Side-chain swaps in a minibinder against a WD40 repeat protein

The target is a WD40 repeat domain-containing protein from Pseudomonadota, or possibly one domain of it: AQPTAALFDRTSAVFTLGDGSIRFEGGERTDAHDGAILCAAVHPSGDGVVTGGDDGRLVWSRRGAEPAVLAEAKAQWIDAVDAAPASGLIAFSWGRTLSVIDTADTG

The starting minibinder: MSKLSKEERFEKKAKEFLEALEEVGIYSPEITEDIFNILLRVAKKMPPDVAADAFEELKNELLRRAQ

Computed backbone of the complex, before any changes:
């Protein structure tokens, strides 16, 4: 196995893997991306992680739920992400673009 | 008229975006700071000239929407 990053959400450790999947401490796995994971941050809620991939997707993964695609870019990688838990915001880059989303609007 | 380094141009464009965000006034000061700080942290992972252009585009879009 080839873990690429480790993060700690409010519950436990979360590992990103080289095949685009995410493994949660305790053994649960989910296939977050069809491609490589390039960046990761803890979701603003503290529940799970947000990852960006070379599949052009920004994905929220948490225990016991299916992955949620938060943003998708045509022909661009999502190669940097960060989050602000107090305000519920996620910032990310794709190609030559910066973007921010408000997780209160995802619904 | 002095030349700006790539890094100085990036800082200038980031500051101009922050000033525009404050001027339009649709967010509280706390949220404004959070927006700027997370965008800045992401932008620092980009080449400085690309990051500067990205902030300029964000500023232009912000001001367009505030019209």
């Amino acid at each position: 196995a080839q873990p690429t990053a480790a993060l700690f959400d409010r519950t436990s450790a979360v590992f990103t893997l080289g095949d685009g999947s995410i493994r949660f401490e305790g053994g649960e796995r989910t296939d977050a991306h069809d491609g490589a994971i390039l960046c990761a941050a803890v979701h603003p809620s503290g529940d799970g992680v947000v990852t960006g991939g070379d599949d052009g997707r920004l994905v929220w993964s948490r225990r016991g739920a299916e992955p949620a695609v938060l943003a998708e870019a045509k022909a661009q990688w999502i190669d940097a992400v960060d989050a602000a838990p107090a305000s519920g915001l996620i910032a990310f880059s794709w190609g030559r673009t910066l973007s921010v989303i408000d997780t209160a609007d995802t619904g | 008229m002095s030349k700006l380094s790539k890094e100085e141009r990036f800082e200038k464009k980031a500051k101009e975006f922050l000033e525009a965000l404050e001027e339009v006034g649709i967010y509280s000061p706390e949220i404004t700071e959070d927006i700027f700080n997370i965008l800045l942290r992401v932008a620092k992972k980009m080449p400085p000239d690309v990051a500067a252009d990205a902030f300029e585009e964000l500023k232009n879009e912000l001001l367009r929407r505030a019209q």

All structures here were modelled, and every effect on binding was computed from those models rather than measured.

The first trial was I38E. The binder's Ile38, in helix 2, lay against the target's Ala84, Leu89, Ile90 and Ala91. The variant was predicted to bind worse than the starting design, which stayed the incumbent. No reliable bound arrangement emerged, but a charge probably suited this nonpolar patch poorly, especially near the target's acidic Asp82.

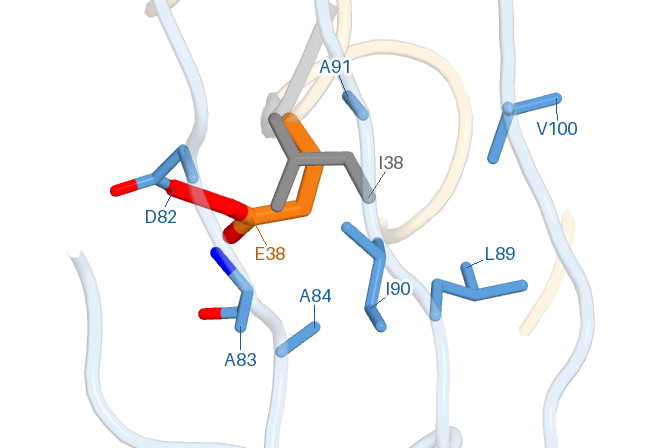
I38E near the target's Asp82, Ala84, Leu89 and Ala91, with the old side chain gray, the new one orange and target residues blue. These views use one predicted model apiece and draw its polar contacts as dashes; a bond that most other predictions lack is treated as absent in the text.

The second trial paired K45V with A54S. The binder's Lys45 touched the target's Ala80, while Ala54, in helix 3, touched the target's Leu98. Predicted binding was worse, and both swaps were dropped. The placement was uncertain. Valine's shorter reach or a hydroxyl beside a leucine could have been responsible.

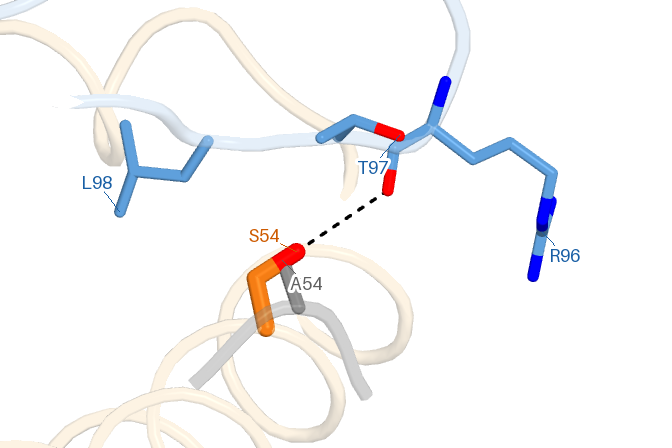
A54S beside the target's Arg96, Thr97 and Leu98.

Next came I35W, at a helix 2 residue resting on the target's Leu89. Predicted binding was about the same, so the incumbent stood. Tryptophan kept Leu89 and reached the target's Val100, but the binder's Ala43 and Met46 lost touch with the target's Leu98. Gains and losses may have cancelled.

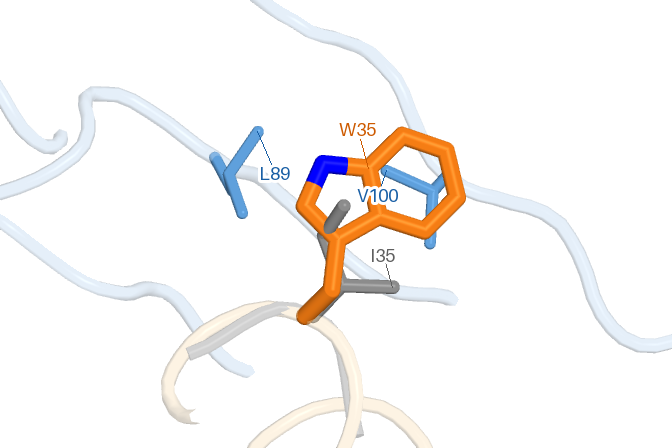
I35W with the target's Leu89 and Val100.

The fourth trial combined L39Y and F55Y. The binder's Leu39 met the target's Ala91 and Leu98, and Phe55 also met Leu98. This pair was predicted to bind worse and was discarded. The model could not settle on a complex. Both swaps added bulk and a hydroxyl to a greasy cluster, and either might have disturbed it.

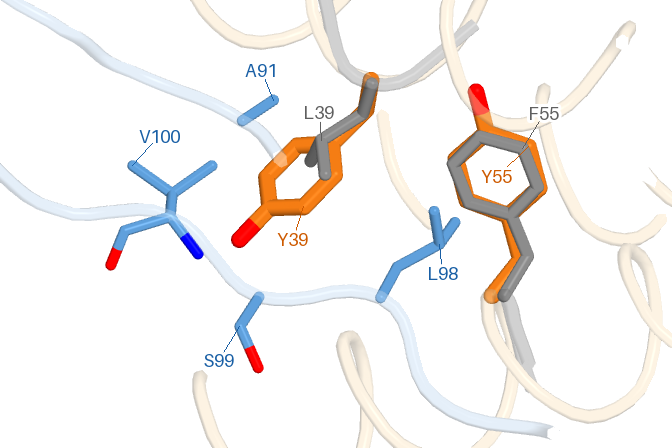
L39Y and F55Y near the target's Ala91, Leu98 and Val100.

M46T changed a binder loop residue that leaned on the target's Arg96 and Leu98. The prediction was for worse binding, leaving methionine in place. There were no dependable contacts to inspect, though short, polar threonine probably could not replace a long, flexible, nonpolar chain.

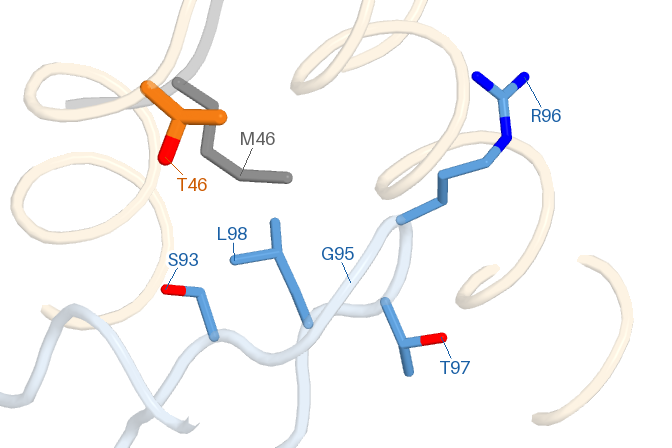
M46T near the target's Ser93, Arg96 and Leu98.

The sixth trial, A54L, returned to the binder's alanine on the target's Leu98. It was predicted to bind far worse and was rejected. No trustworthy pose resulted. Alanine likely filled a tight space where leucine would crowd the target or the binder's own helices.

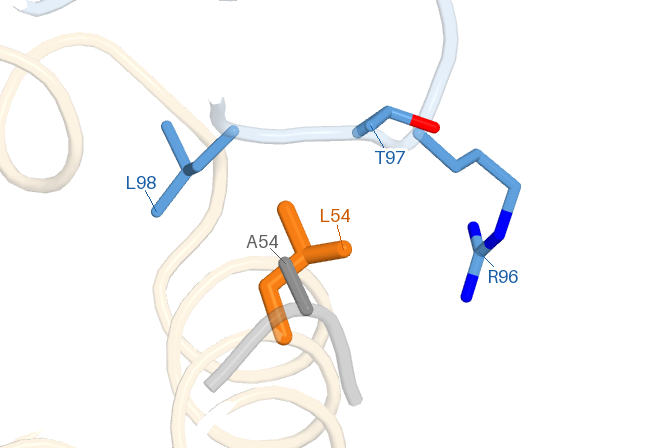
A54L beside the target's Arg96, Thr97 and Leu98.

D34E lengthened an acidic helix 2 residue that touched the target's Ala84 and Ser87 and hydrogen-bonded to the latter. The swap made little difference to predicted binding and was not kept. Glutamate retained that bond and added others to the backbone of the target's Ala86 and Ser87, while the binder's Ile38 lost the target's Ile90. Hydrogen bonds on an exposed loop compete with water, which may explain why they added so little.

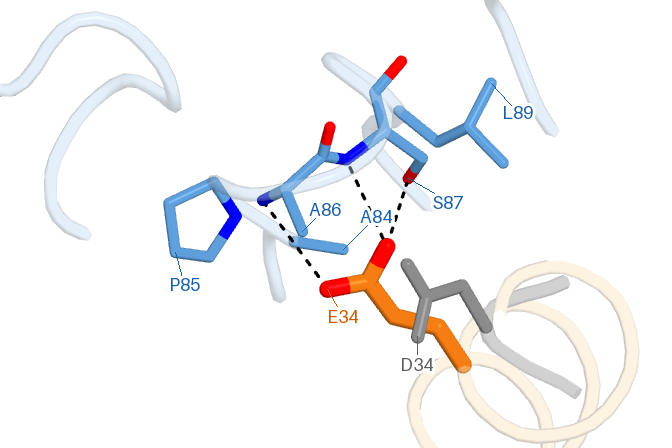
D34E at the target's Ala84, Ala86 and Ser87.

The eighth trial joined I35W to I38H, replacing the binder's isoleucines on the target's Leu89 and, for Ile38, also Ala84, Ile90 and Ala91. The pair was predicted to bind about as well as the incumbent, which remained. Histidine hydrogen-bonded to the target's Asp82 and Ala83 backbone, and tryptophan spanned the target's Ser87, Leu89 and Val100. Other contacts shifted, including loss of the bond from the binder's Asp34 to Ser87. Since I35W alone had been neutral, position 38 seemed to tolerate a polar group that found partners.

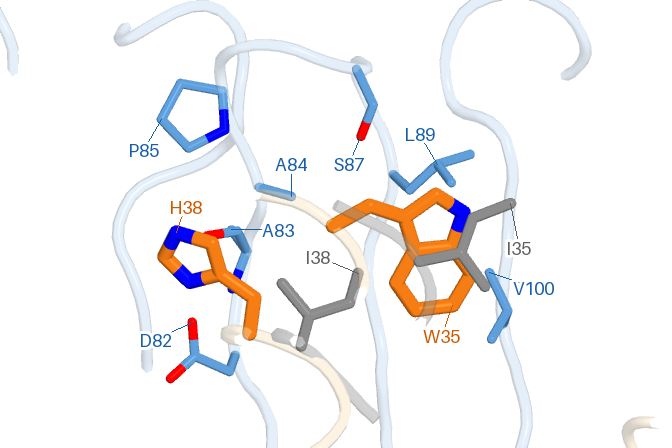
I38H and I35W with the target's Asp82, Ala83, Leu89 and Val100.

M46Q revisited the binder's methionine on the target's Arg96 and Leu98. Worse binding was predicted, and the swap was set aside. The pose was again unresolved. Glutamine is nearly as long as methionine, so together with threonine it suggested that nonpolar character mattered here.

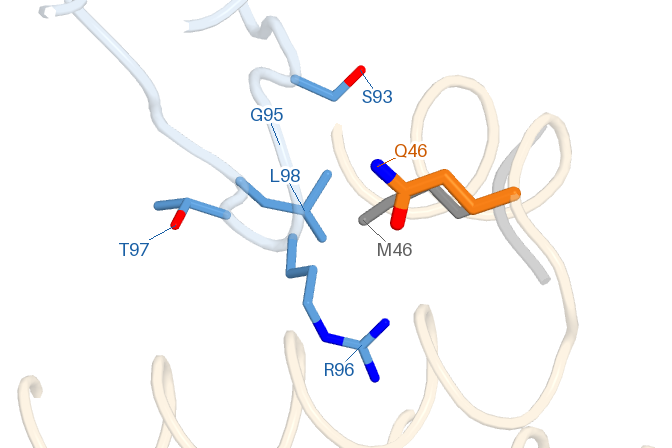
M46Q near the target's Ser93, Arg96 and Leu98.

The tenth trial was R41F. The binder's Arg41, in helix 2, lay against the target's Asp82 and formed a salt bridge with it. The variant was predicted to bind better and became the incumbent. Phenylalanine still covered Asp82, and the binder's Ile38 gained contact with both that residue and the target's Ala83. Closer packing may have outweighed the lost charge pair in this setting.

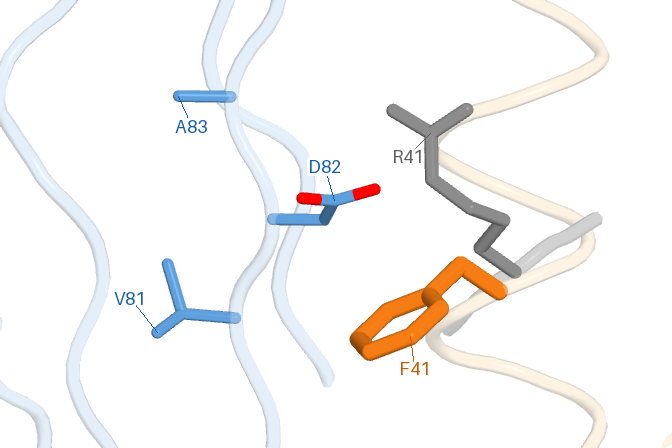
R41F against the target's Val81, Asp82 and Ala83.

On that design, I38A trimmed a side chain that now touched the target's Asp82 through Ala84 and Leu89 through Ala91. Predicted binding was better again, and alanine was carried forward with Phe41. It touched only Asp82 and Ala84. However, the binder's Ile31 and Asp34 reached the target's Ala86, with Asp34 trading its bond to the target's Ser87 for one to the Ala86 backbone. The smaller residue perhaps let helix 2 settle against this loop.

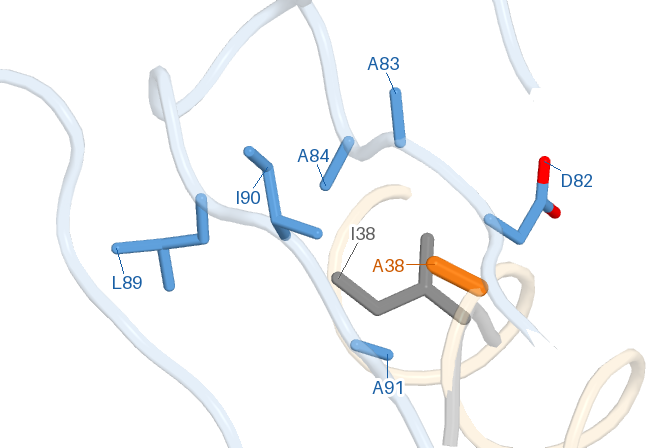
I38A with the target's Asp82, Ala84, Leu89 and Ala91.

A43D altered a helix 2 alanine that only grazed the target's Leu98. The result was predicted to bind far worse, so the incumbent held. Its placement was unreliable. Aspartate may have put a charge into the nonpolar cluster or weakened the helix, a reminder that a faint contact need not mark a tolerant position.

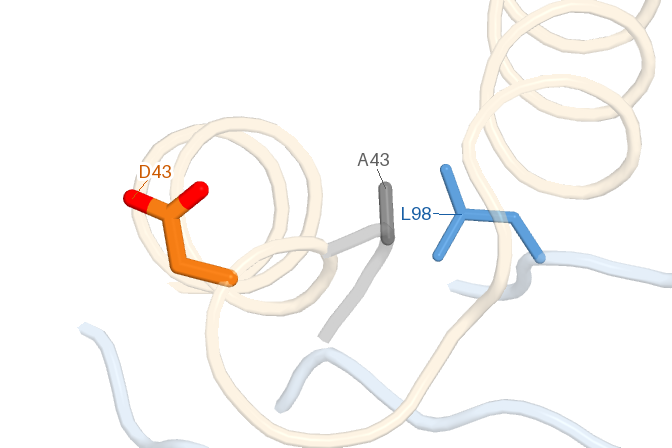
A43D beside the target's Leu98, with the variant laid onto the earlier design's pose.

The thirteenth trial, A38V, enlarged the binder's alanine on the target's Asp82 and Ala84. Far worse binding was predicted, and alanine stayed. Valine touched the target's Asp82, Ala83 and Ala91, but the binder's Ile31 and Asp34 lost Ala86, backbone bond included. Valine branches close to the backbone, as isoleucine does, and may have propped the helix away from the loop. That would not explain why its penalty was so large.

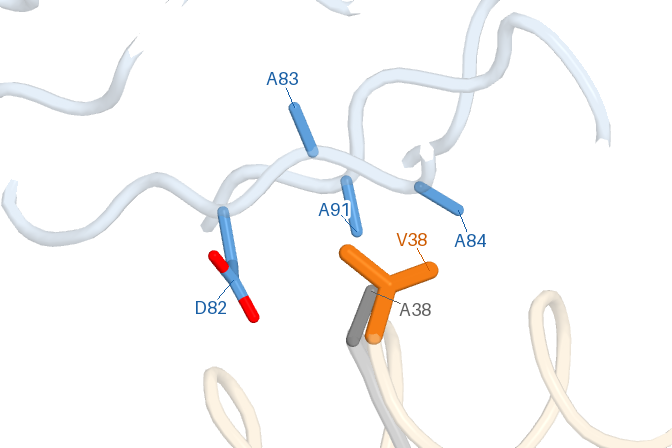
A38V with the target's Asp82, Ala83, Ala84 and Ala91.

E30Q removed the charge from a helix 2 residue with no consistent target contact. Predicted binding scarcely moved, and the swap was not adopted. Glutamine just brushed the target's Ala86, and nearby contacts were reshuffled. The position was probably too peripheral to matter much.

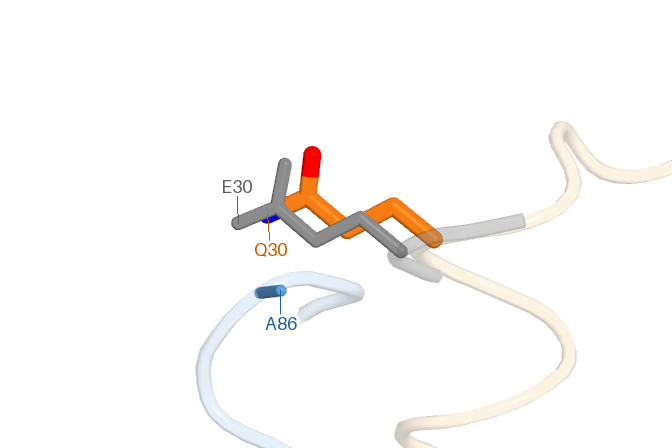
E30Q near the target's Ala86.

L39M and V42I were then tried together. The binder's Leu39 touched the target's Ala91, Leu98 and Val100, while Val42 nestled among the target's Ala80 through Asp82, Ala91 through Ser93, and Leu98. The pair was predicted to bind far worse and was dropped. No credible complex was found. Both swaps preserved nonpolar character, so shape was the likely problem, though neither was tested alone.

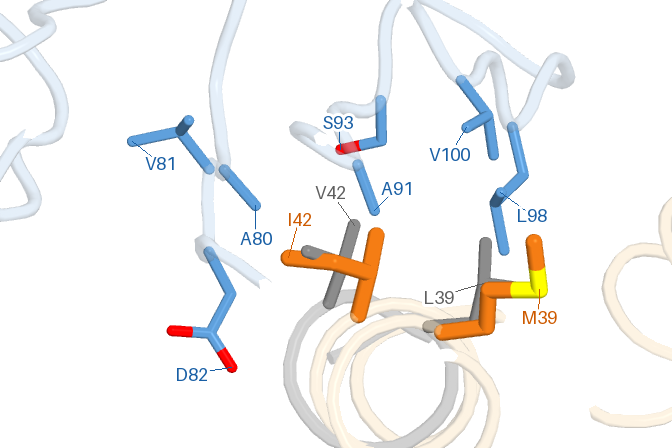
V42I and L39M among the target's Ala80, Asp82, Ala91, Ser93, Leu98 and Val100.

The sixteenth trial combined I31E with F41R. The binder's Ile31 touched the target's Ala86 and Ser87, and Phe41 covered the target's Asp82. This variant was predicted to bind far better and took over as incumbent. Glutamate kept both loop contacts, while arginine restored the salt bridge and added a hydrogen bond to the target's Ala83 backbone. The binder's Tyr27 also gained the target's Leu89, although Ala38 lost Asp82 and Lys45 lost the target's Ala80. Having alanine at 38 may have given arginine a better approach than it originally had, and glutamate may have suited an exposed edge, but their contributions could not be separated.

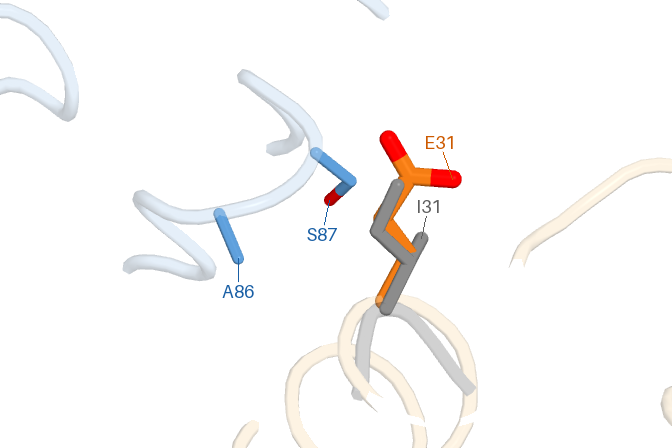
I31E beside the target's Ala86 and Ser87.

That design was the best overall. It differed from the start only by I31E and I38A, had a confidently modelled interface, and was predicted to bind far better.

The final minibinder: MSKLSKEERFEKKAKEFLEALEEVGIYSPEETEDIFNALLRVAKKMPPDVAADAFEELKNELLRRAQ

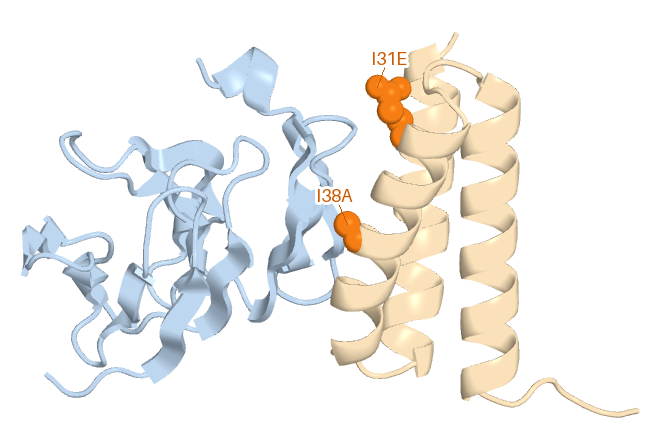
The whole final complex, with the target pale blue, the binder pale orange and side chains that differ from the start as orange spheres.

Against this target, the predictions favored a closely fitted nonpolar center. The binder's Leu39 and Val42 covered the target's strands around Ala91 and joined Ala54, Phe55 and Leu58 around its Leu98, while binder Ile35 and Tyr27 covered its Leu89. They also favored methionine at binder position 46, where it and Val50 met the target's Arg96, which formed a salt bridge with the binder's Asp53.

Toward the target's Asp82 and the neighboring loop, the preferred binder combination was a small Ala38, Arg41 pairing with Asp82, Asp34 bonding to the target's Ala86 backbone, and Glu31 at the edge. The predictions argued against acids at binder positions 38 and 43, valine at 38, polar replacements at 46 and bulk at 54, and they advised caution in reshaping 39, 42 and 55. Extra contacts alone were a poor guide, so each swap was best judged by its effect on the whole modelled interface.